The target is a TPR_REGION domain-containing protein from Ecdysozoa, possibly just one domain of it.

Target sequence: MEERHGRRTKSVDALKKCEHNADVLLAVAKLFWTERKIRKAREWFQRTVKIDPDFGDAWAFFYKFELLHGSQEEQDLVKKKCLQAEPRHGELWQQVSKDVENWRKRTDEILIELAEKLEIPR

Starting nanobody, numbered sequentially along the chain: EVQLVESGGGVVQPGGSLRLSCAASGSSFSTSAMAWYRQAPGKQRELVALIFSSGSTDSADSVKGRFTISRVNAKDTVYLQMNSLRPEDTALYYCYMLIARRGVTYTYWGQGTLVTVSS

Predicted structure:
Amino acid sequence: MEERHGRRTKSVDALKKCEHNADVLLAVAKLFWTERKIRKAREWFQRTVKIDPDFGDAWAFFYKFELLHGSQEEQDLVKKKCLQAEPRHGELWQQVSKDVENWRKRTDEILIELAEKLEIPR
Amino acid sequence: EVQLVESGGGVVQPGGSLRLSCAASGSSFSTSAMAWYRQAPGKQRELVALIFSSGSTDSADSVKGRFTISRVNAKDTVYLQMNSLRPEDTALYYCYMLIARRGVTYTYWGQGTLVTVSS
């Protein structure tokens, strides 16, 4: 009984803390990307992964963004930080990480594969 | 269903001020990100200012220091205070709402309110 109450309380706390909702932050980064505001898009990708480093989808979009618009140093930095974060969540991230053909992929393998599959925001 | 209704547009001289309002109905304003976009004749629609549910804001460089976005969650309303208006600010201004729930993103647009800056 108390275990269920504790999990519900944690979920409510997470929603309250999500005044910086990571899904919203990622969507904002993508909006700046579609506006071709590269510097602003980078800033919002950085904020997104800083607030929720466990959000694999945000890392993957950020990496794809830097592959297309960033220097080699910027690309390497995002990859390095993603590896340090070892994200586990995200619908797209989990589709790649849990694919039967991709048994126990490393974080960098997941990042690279997902970034390749992602479409640039329109 | 969310509906966004803008108001406050009009004709103003250069250097003048206007305050745009956008009233939201139908859902989750307090957890949303709100924005103002504008589209000038013959130009693409562009983001003017963005405000998060936390109150954090971001503005386009072209309007920074002149335009201020704000929100009052108790009224489900977002505002754009436009000062030191210039002819190039003439545009149709749209309210925009972004909601994210359970990994799904929803976006909504208002009908727009016209701002004309001319002498």

All structures and binding changes here are computer predictions, with nothing measured in the lab.

## Round 1: Ser54 in CDR2

Does arginine in place of the nanobody's Ser54 improve or worsen binding? Neither, as it is predicted to be about neutral.

The serine has no consistent contact with the target, while the longer arginine reaches the target's Cys18 and His20 and hydrogen-bonds to the histidine. The cost of pinning down such a flexible side chain may cancel what those contacts offer. Ser54 stays.

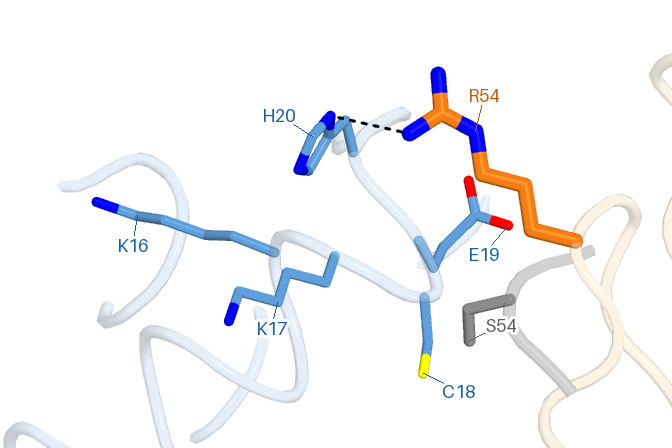
Arginine in place of Ser54 near the target's Cys18 and His20, with the old side chain in gray, the new one in orange and target residues in blue. Dashes in these pictures mark polar contacts in a single prediction; the text goes by what most predictions agree on, which may be fewer bonds.

## Round 2: Tyr106 in CDR3

Is asparagine in place of Tyr106 expected to enhance or reduce affinity? It is expected to enhance it.

Neither side chain makes steady contact with the target. Elsewhere, the nanobody's framework residue Tyr37 gains a hydrogen bond to the target's Glu35, so the benefit may be indirect, perhaps through the way CDR3 settles. Asn106 is carried forward.

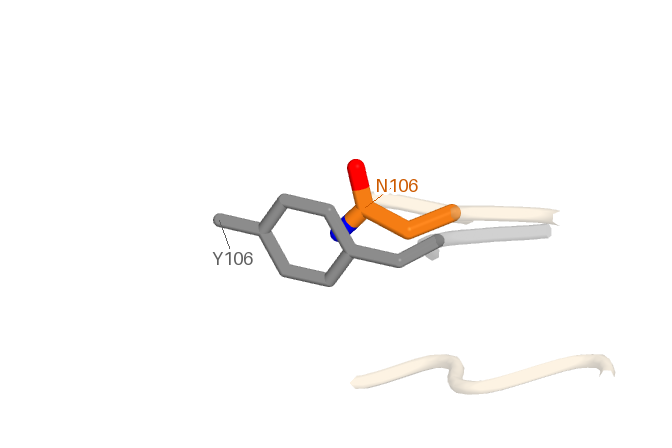
Asparagine in place of Tyr106, with no target residue close enough to draw.

## Round 3: Val104 in CDR3

Consider isoleucine in place of Val104. Does it raise, lower or preserve binding? The prediction is that it roughly preserves it.

This is a conservative swap, and neither residue engages the target consistently. The nanobody's Tyr37 loses its hydrogen bond to the target's Glu35 at no apparent cost, a reason to doubt that this bond alone explains the previous round. Val104 stays.

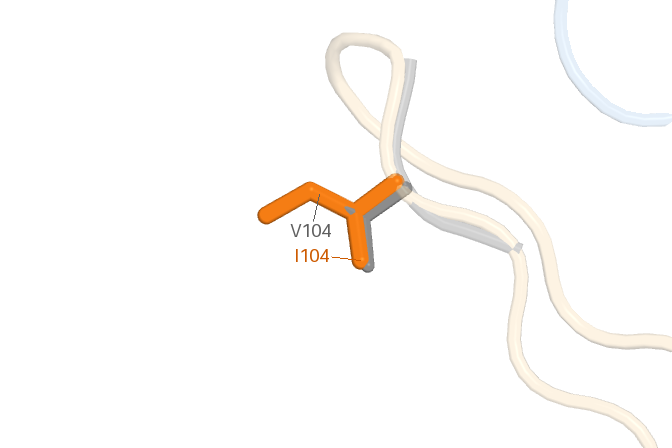
Isoleucine in place of Val104, with no target residue within drawing range.

## Round 4: Leu50 in CDR2

Is histidine in place of Leu50 likely to strengthen binding? No, it is predicted to weaken it greatly.

The leucine rests against Val28 on a target helix, pairing two nonpolar side chains. With histidine, the nanobody has no reliable modelled placement, so there are no new contacts to interpret. A rigid, polar ring plausibly makes a poor partner for the valine. Leu50 is retained.

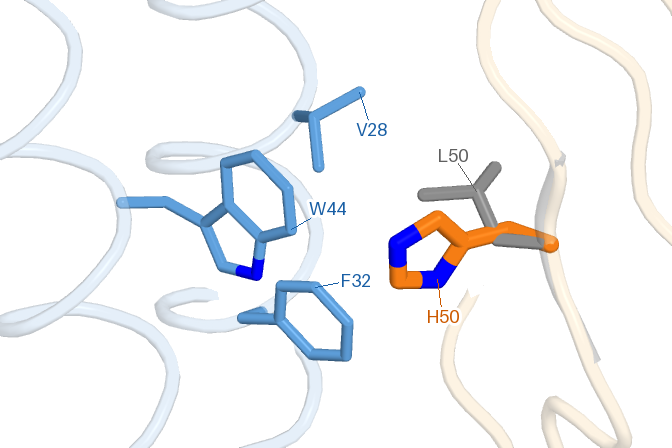
Histidine in place of Leu50, overlaid on the earlier design's pose near the target's Val28, Phe32 and Trp44.

## Round 5: Arg101 in CDR3

Which way does isoleucine in place of Arg101 shift affinity? Downward, according to the prediction.

The arginine lies against the target's His20 and hydrogen-bonds to it. Isoleucine loses that interaction and only grazes the target's Asp23. Shorter and without a polar tip, it seems ill suited to this polar patch, and Arg101 remains.

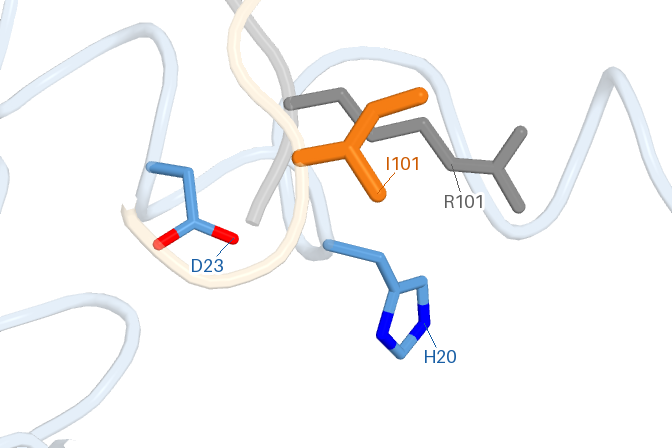
Isoleucine in place of Arg101, beside the target's His20 and Asp23.

## Round 6: Ala100 in CDR3

With serine in place of Ala100, does the nanobody lose or gain affinity relative to the best design so far? It gains predicted affinity.

Alanine nestles against the target's Asp23 and Val24. Serine keeps that fit and adds a hydrogen bond to the backbone of Asp23, while the nanobody's Asp58 picks up one to the target's Trp44. A hydroxyl appears small enough to offer a polar interaction without disturbing the packing. Ser100 joins Asn106 in the design.

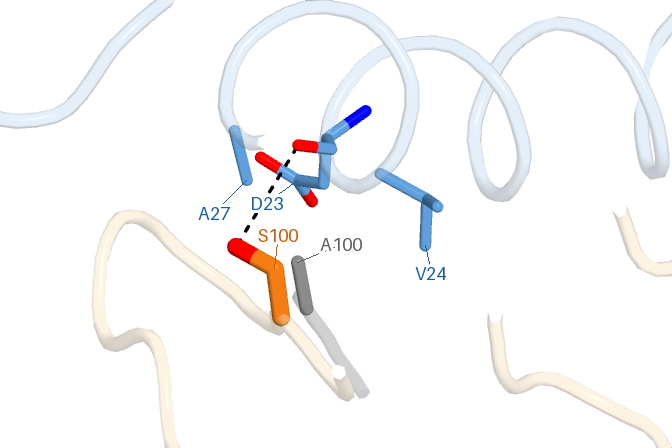
Serine in place of Ala100, with the target's Asp23, Val24 and Ala27.

## Round 7: Leu98 in CDR3

Does phenylalanine in place of Leu98 improve or worsen binding? It worsens predicted binding by a wide margin.

The leucine sits against the target's Ala27, and with phenylalanine no convincing bound arrangement emerges. Both residues are hydrophobic, so shape is the likelier problem: a broad, flat ring may not fit where a branched chain does. Leu98 stays.

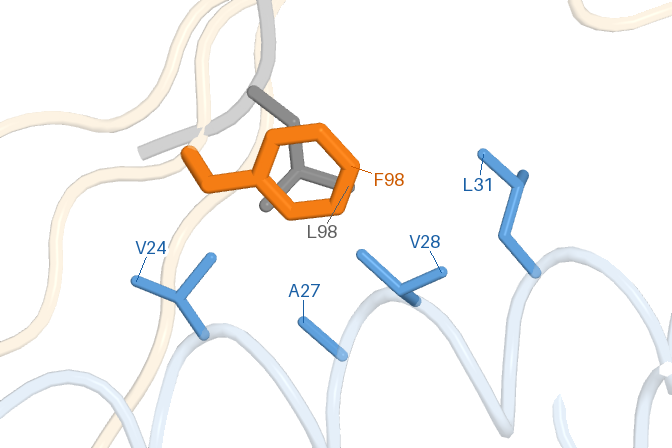
Phenylalanine in place of Leu98, with the target's Val24, Ala27, Val28 and Leu31.

## Round 8: Leu50 in CDR2

Is phenylalanine in place of Leu50 expected to enhance or reduce affinity? It is expected to reduce it sharply.

The ring still contacts the target's Val28, as leucine does, but the surroundings adjust. The nanobody's Thr31 leaves the target's His20, its Leu98 meets the target's Val24, and its Lys64 comes near the target's similarly charged Lys40. These changes don't clearly account for so large a drop, though extra bulk may upset the fit. Leu50 is kept.

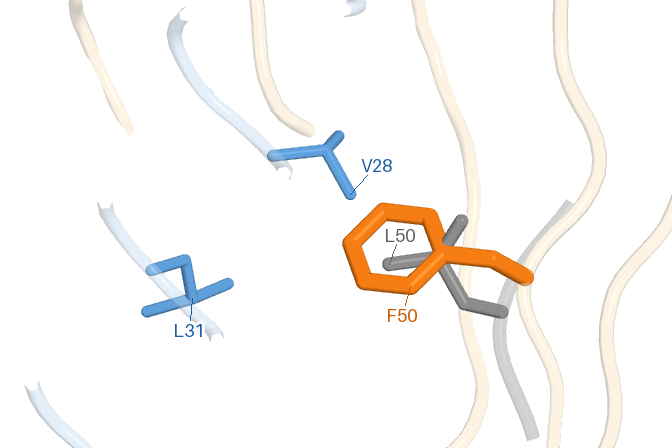
Phenylalanine in place of Leu50, next to the target's Val28 and Leu31.

## Round 9: Arg102 in CDR3

Consider tyrosine in place of Arg102. Does it raise, lower or preserve binding? It lowers the computed binding strength.

The arginine forms a backbone hydrogen bond with the target's Asp23 and a salt bridge with its Glu91. Tyrosine keeps the backbone bond but, being uncharged, cannot replace the salt bridge, which probably explains the drop. Again the nanobody's Thr31 leaves the target's His20, and its Lys64 approaches the target's Lys40. Arg102 remains.

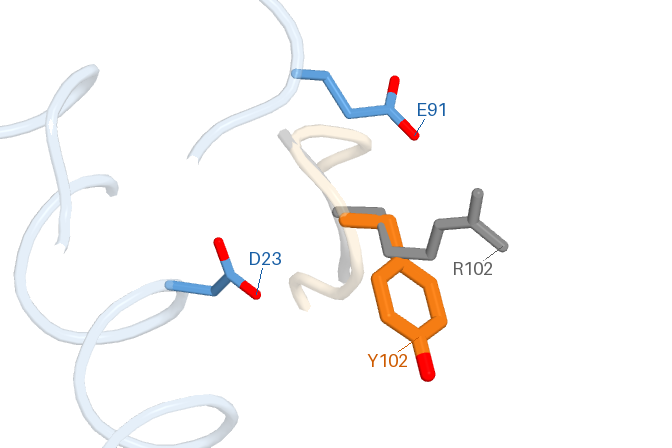
Tyrosine in place of Arg102, with the target's Asp23 and Glu91.

## Round 10: Gly103 in CDR3

Is arginine in place of Gly103 likely to strengthen binding? No, the prediction is for much weaker binding.

The glycine only brushes the target's Asp23, yet the arginine variant cannot be placed on the target with confidence. Glycine takes up little room and allows backbone turns that other residues resist, so the loop may need it for either reason. Gly103 stays.

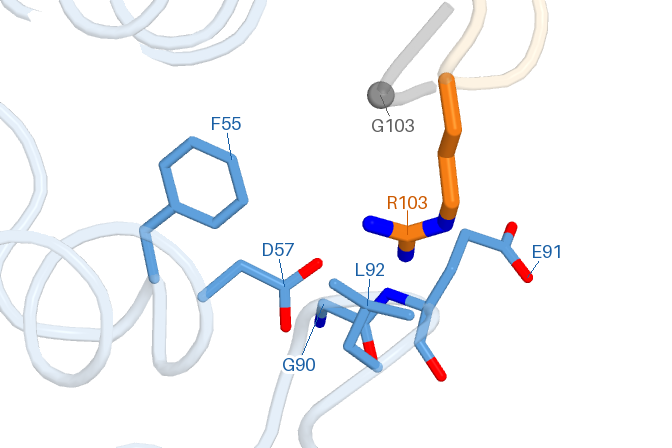
Arginine in place of Gly103, overlaid on the earlier design's pose near the target's Phe55, Asp57 and Glu91.

## Round 11: Leu50 in CDR2

In which direction does glycine in place of Leu50 move affinity? Steeply downward, in the prediction.

Glycine removes the side chain that meets the target's Val28, and the modelled complex becomes unreliable. It probably leaves a gap in the hydrophobic contact. Together with histidine and phenylalanine, this suggests that the space needs filling with something of leucine's size and shape. Leu50 is retained.

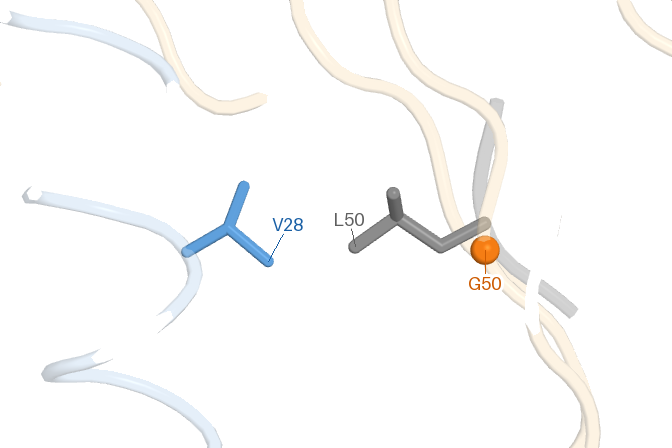
Glycine in place of Leu50, opposite the target's Val28.

## Round 12: Ser56 in CDR2

With leucine in place of Ser56, does the nanobody lose or gain affinity against the best design so far? It makes a large predicted gain.

The serine hardly reaches the target, just skimming Arg47. Leucine instead settles against the target's Trp44, which the nanobody's Phe52 also contacts. Covering more of that broad aromatic surface probably extends the hydrophobic center of the interface. The gain comes even though the nanobody's Lys64 moves near the target's positively charged Lys40. Leu56 is carried forward with Ser100 and Asn106.

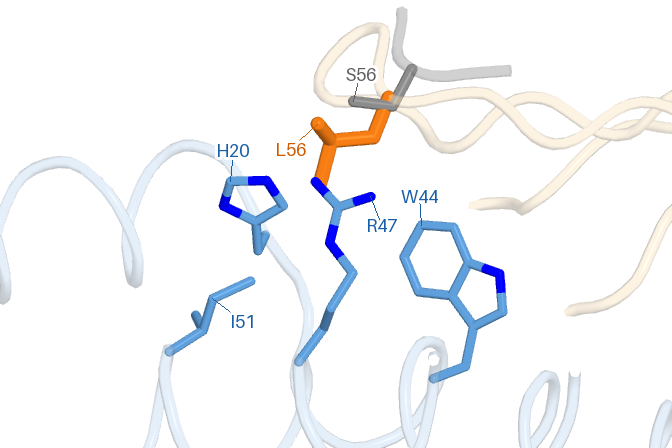
Leucine in place of Ser56, with the target's His20, Trp44, Arg47 and Ile51.

## Round 13: Leu98 in CDR3

Does serine in place of Leu98 improve or worsen binding? Predicted binding is far worse.

Leucine supplies a nonpolar contact with the target's Ala27, and the serine variant finds no dependable binding position. Serine is probably too small and polar to cover this stretch of helix. Since the larger phenylalanine also fares badly, the position seems to need a medium-sized hydrophobic residue. Leu98 stays.

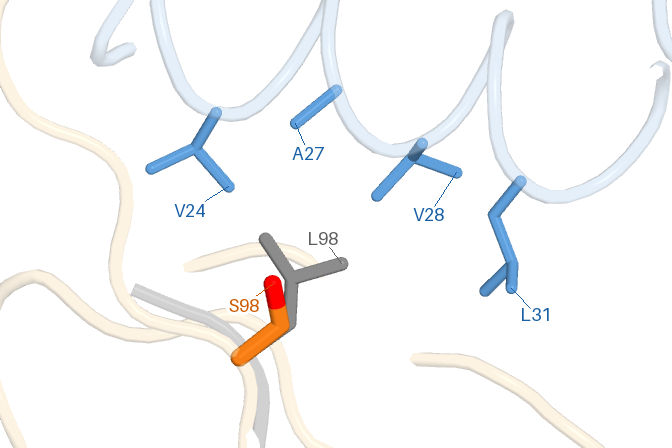
Serine in place of Leu98, overlaid on the earlier design's pose beside the target's Val24, Ala27, Val28 and Leu31.

## Round 14: Tyr96 in CDR3

Is glutamate in place of Tyr96 expected to enhance or reduce affinity? A large reduction is expected.

The tyrosine leans on the target's Leu31. With glutamate, how the nanobody binds becomes too uncertain to read. Trading an aromatic ring for a charge beside a leucine probably sacrifices packing and makes the surface costly to shield from water. Tyr96 remains.

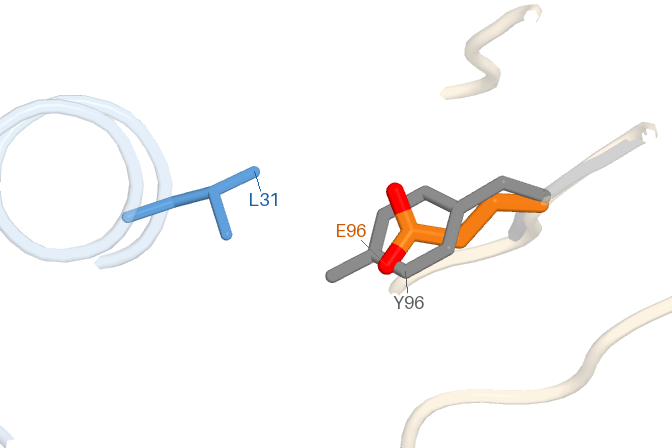
Glutamate in place of Tyr96, overlaid on the earlier design's pose by the target's Leu31.

## Round 15: Ser100 in CDR3

Consider glycine in place of Ser100. Does it raise, lower or preserve binding? It is predicted to lower it substantially.

Serine's packing against the target's Asp23 and Val24 gives way to a backbone hydrogen bond with its Asn21, and the nanobody shifts. The nanobody's Leu47 takes over from Tyr37 at the target's Glu35, and its Ser54 reaches the target's Cys18. Alanine and serine both pack at position 100, so a small side chain seems to help seat the loop. Ser100 is kept.

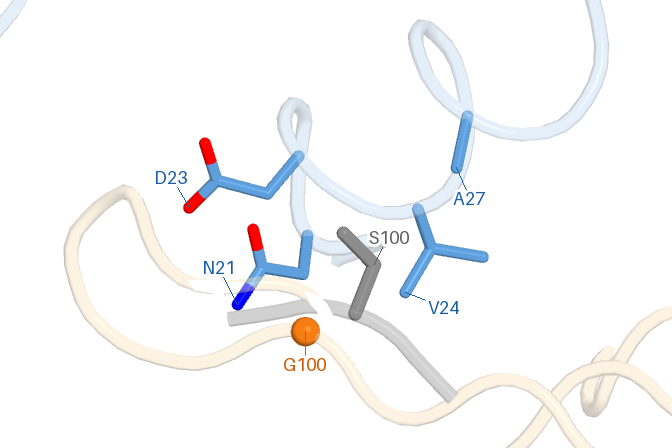
Glycine in place of Ser100, with the target's Asn21, Asp23, Val24 and Ala27.

## Round 16: Tyr96 in CDR3

Is asparagine in place of Tyr96 likely to strengthen binding? No, the prediction is that it weakens it.

Asparagine loses tyrosine's hold on the target's Leu31. The nanobody's Tyr37 and Leu98 also part from the target's Glu35 and Ala27 respectively, although its Leu50 gains contact with the target's Phe32. The drop is milder than with glutamate, which fits the idea that losing the ring hurts and adding a charge hurts more. Tyr96 stays.

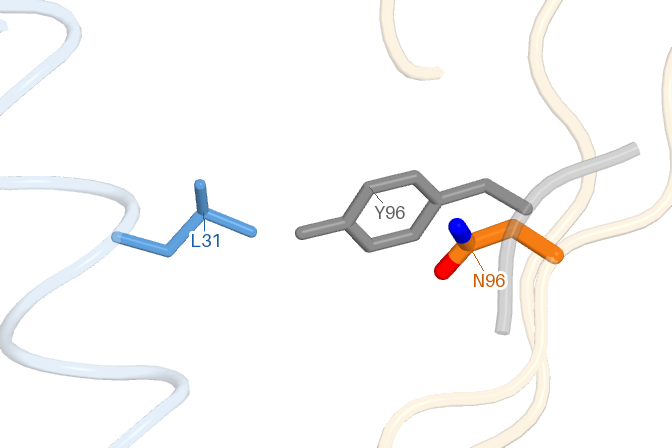
Asparagine in place of Tyr96, near the target's Leu31.

## Round 17: Leu50 in CDR2

Which way does tyrosine in place of Leu50 shift affinity? Predicted affinity falls a long way.

Where leucine meets the target's Val28, tyrosine lies against its Ile112 and Glu116, because the nanobody is modelled in a different pose. Those contacts probably reflect the loss of the original fit more than the discovery of a useful site. Like the other rings tried here, tyrosine seems unable to stand in for leucine, so Leu50 remains.

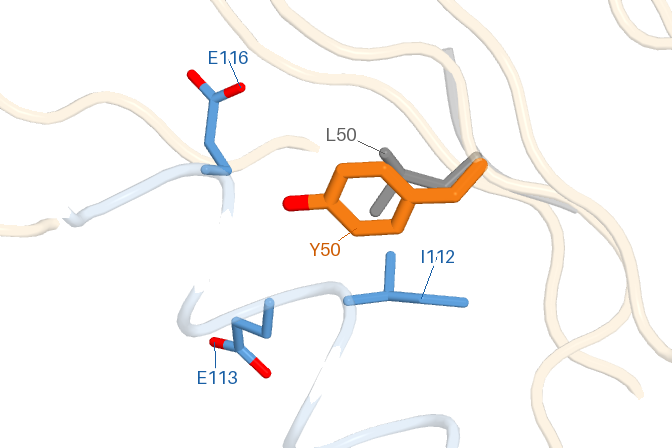
Tyrosine in place of Leu50 near the target's Ile112, Glu113 and Glu116, with the old nanobody overlaid on the new pose.

## Round 18: Thr105 in CDR3

With aspartate in place of Thr105, does the nanobody lose or gain affinity relative to the best design so far? It loses predicted affinity.

Threonine makes only glancing contact with the target's Ala27, whereas aspartate forms a salt bridge with its Lys30. That looks attractive, and the contacts alone don't explain the loss. The charge pair may not repay the cost of stripping water from both partners. Thr105 stays.

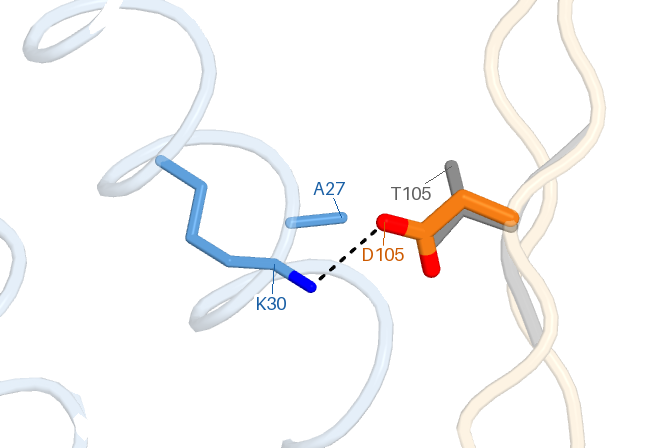
Aspartate in place of Thr105 by the target's Ala27 and Lys30, with the old nanobody overlaid on the new pose.

## What this target wants from a binder

The best design overall comes from round 12 and carries three mutations: leucine in place of Ser56, serine in place of Ala100 and asparagine in place of Tyr106. Its interface is modelled with confidence, and it is predicted to bind far better than the starting nanobody.

Final sequence: EVQLVESGGGVVQPGGSLRLSCAASGSSFSTSAMAWYRQAPGKQRELVALIFSSGLTDSADSVKGRFTISRVNAKDTVYLQMNSLRPEDTALYYCYMLISRRGVTNTYWGQGTLVTVSS

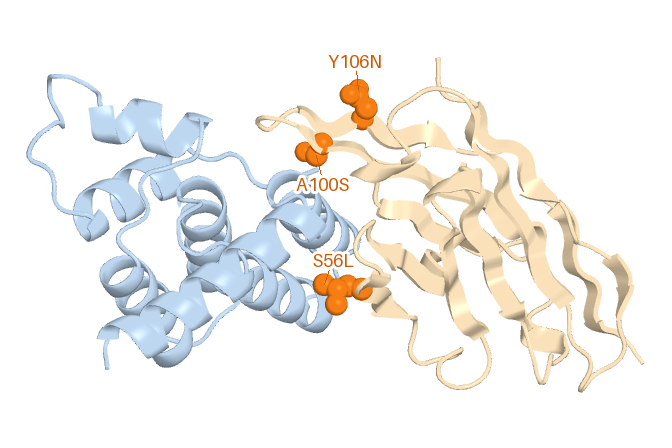
The whole final complex, with the target in pale blue, the nanobody in pale orange and the side chains that differ from the start as orange spheres.

Above all, the predictions favor well-fitted hydrophobic cover for the target's helices. The nanobody's Leu50 meets the target's Val28, Leu98 meets Ala27, and Tyr96 meets Leu31. Leucine beats every alternative tried at 50 and 98, and tyrosine beats the polar ones at 96. Leucine at 56, facing the target's Trp44, brings the largest predicted gain. The nanobody's Phe52 and Leu47, never varied, complete this surface, with Phe52 spanning the target's Val24, Leu25, Val28 and Trp44, and Leu47 meeting its Phe32.

In CDR3, the predictions favor a small side chain at 100, preferably serine, against the target's Asp23 and Val24. They also favor arginines at 101 and 102, which can reach the target's His20 and Glu91, glycine at 103, and asparagine over tyrosine at 106, apparently for indirect reasons. Further polar links, not tested directly, join the nanobody's Tyr37 to the target's Glu35, Asp58 to Lys40 and Trp44, Ser59 to Lys40, and Asp61 to Arg39.

The changes to avoid, by these predictions, are rings or very small residues at 50 and 98, small polar or acidic residues at 96, glycine at 100 and bulk at 103. Nor is a new polar contact enough by itself, since arginine at 54 and aspartate at 105 each add one with no predicted gain.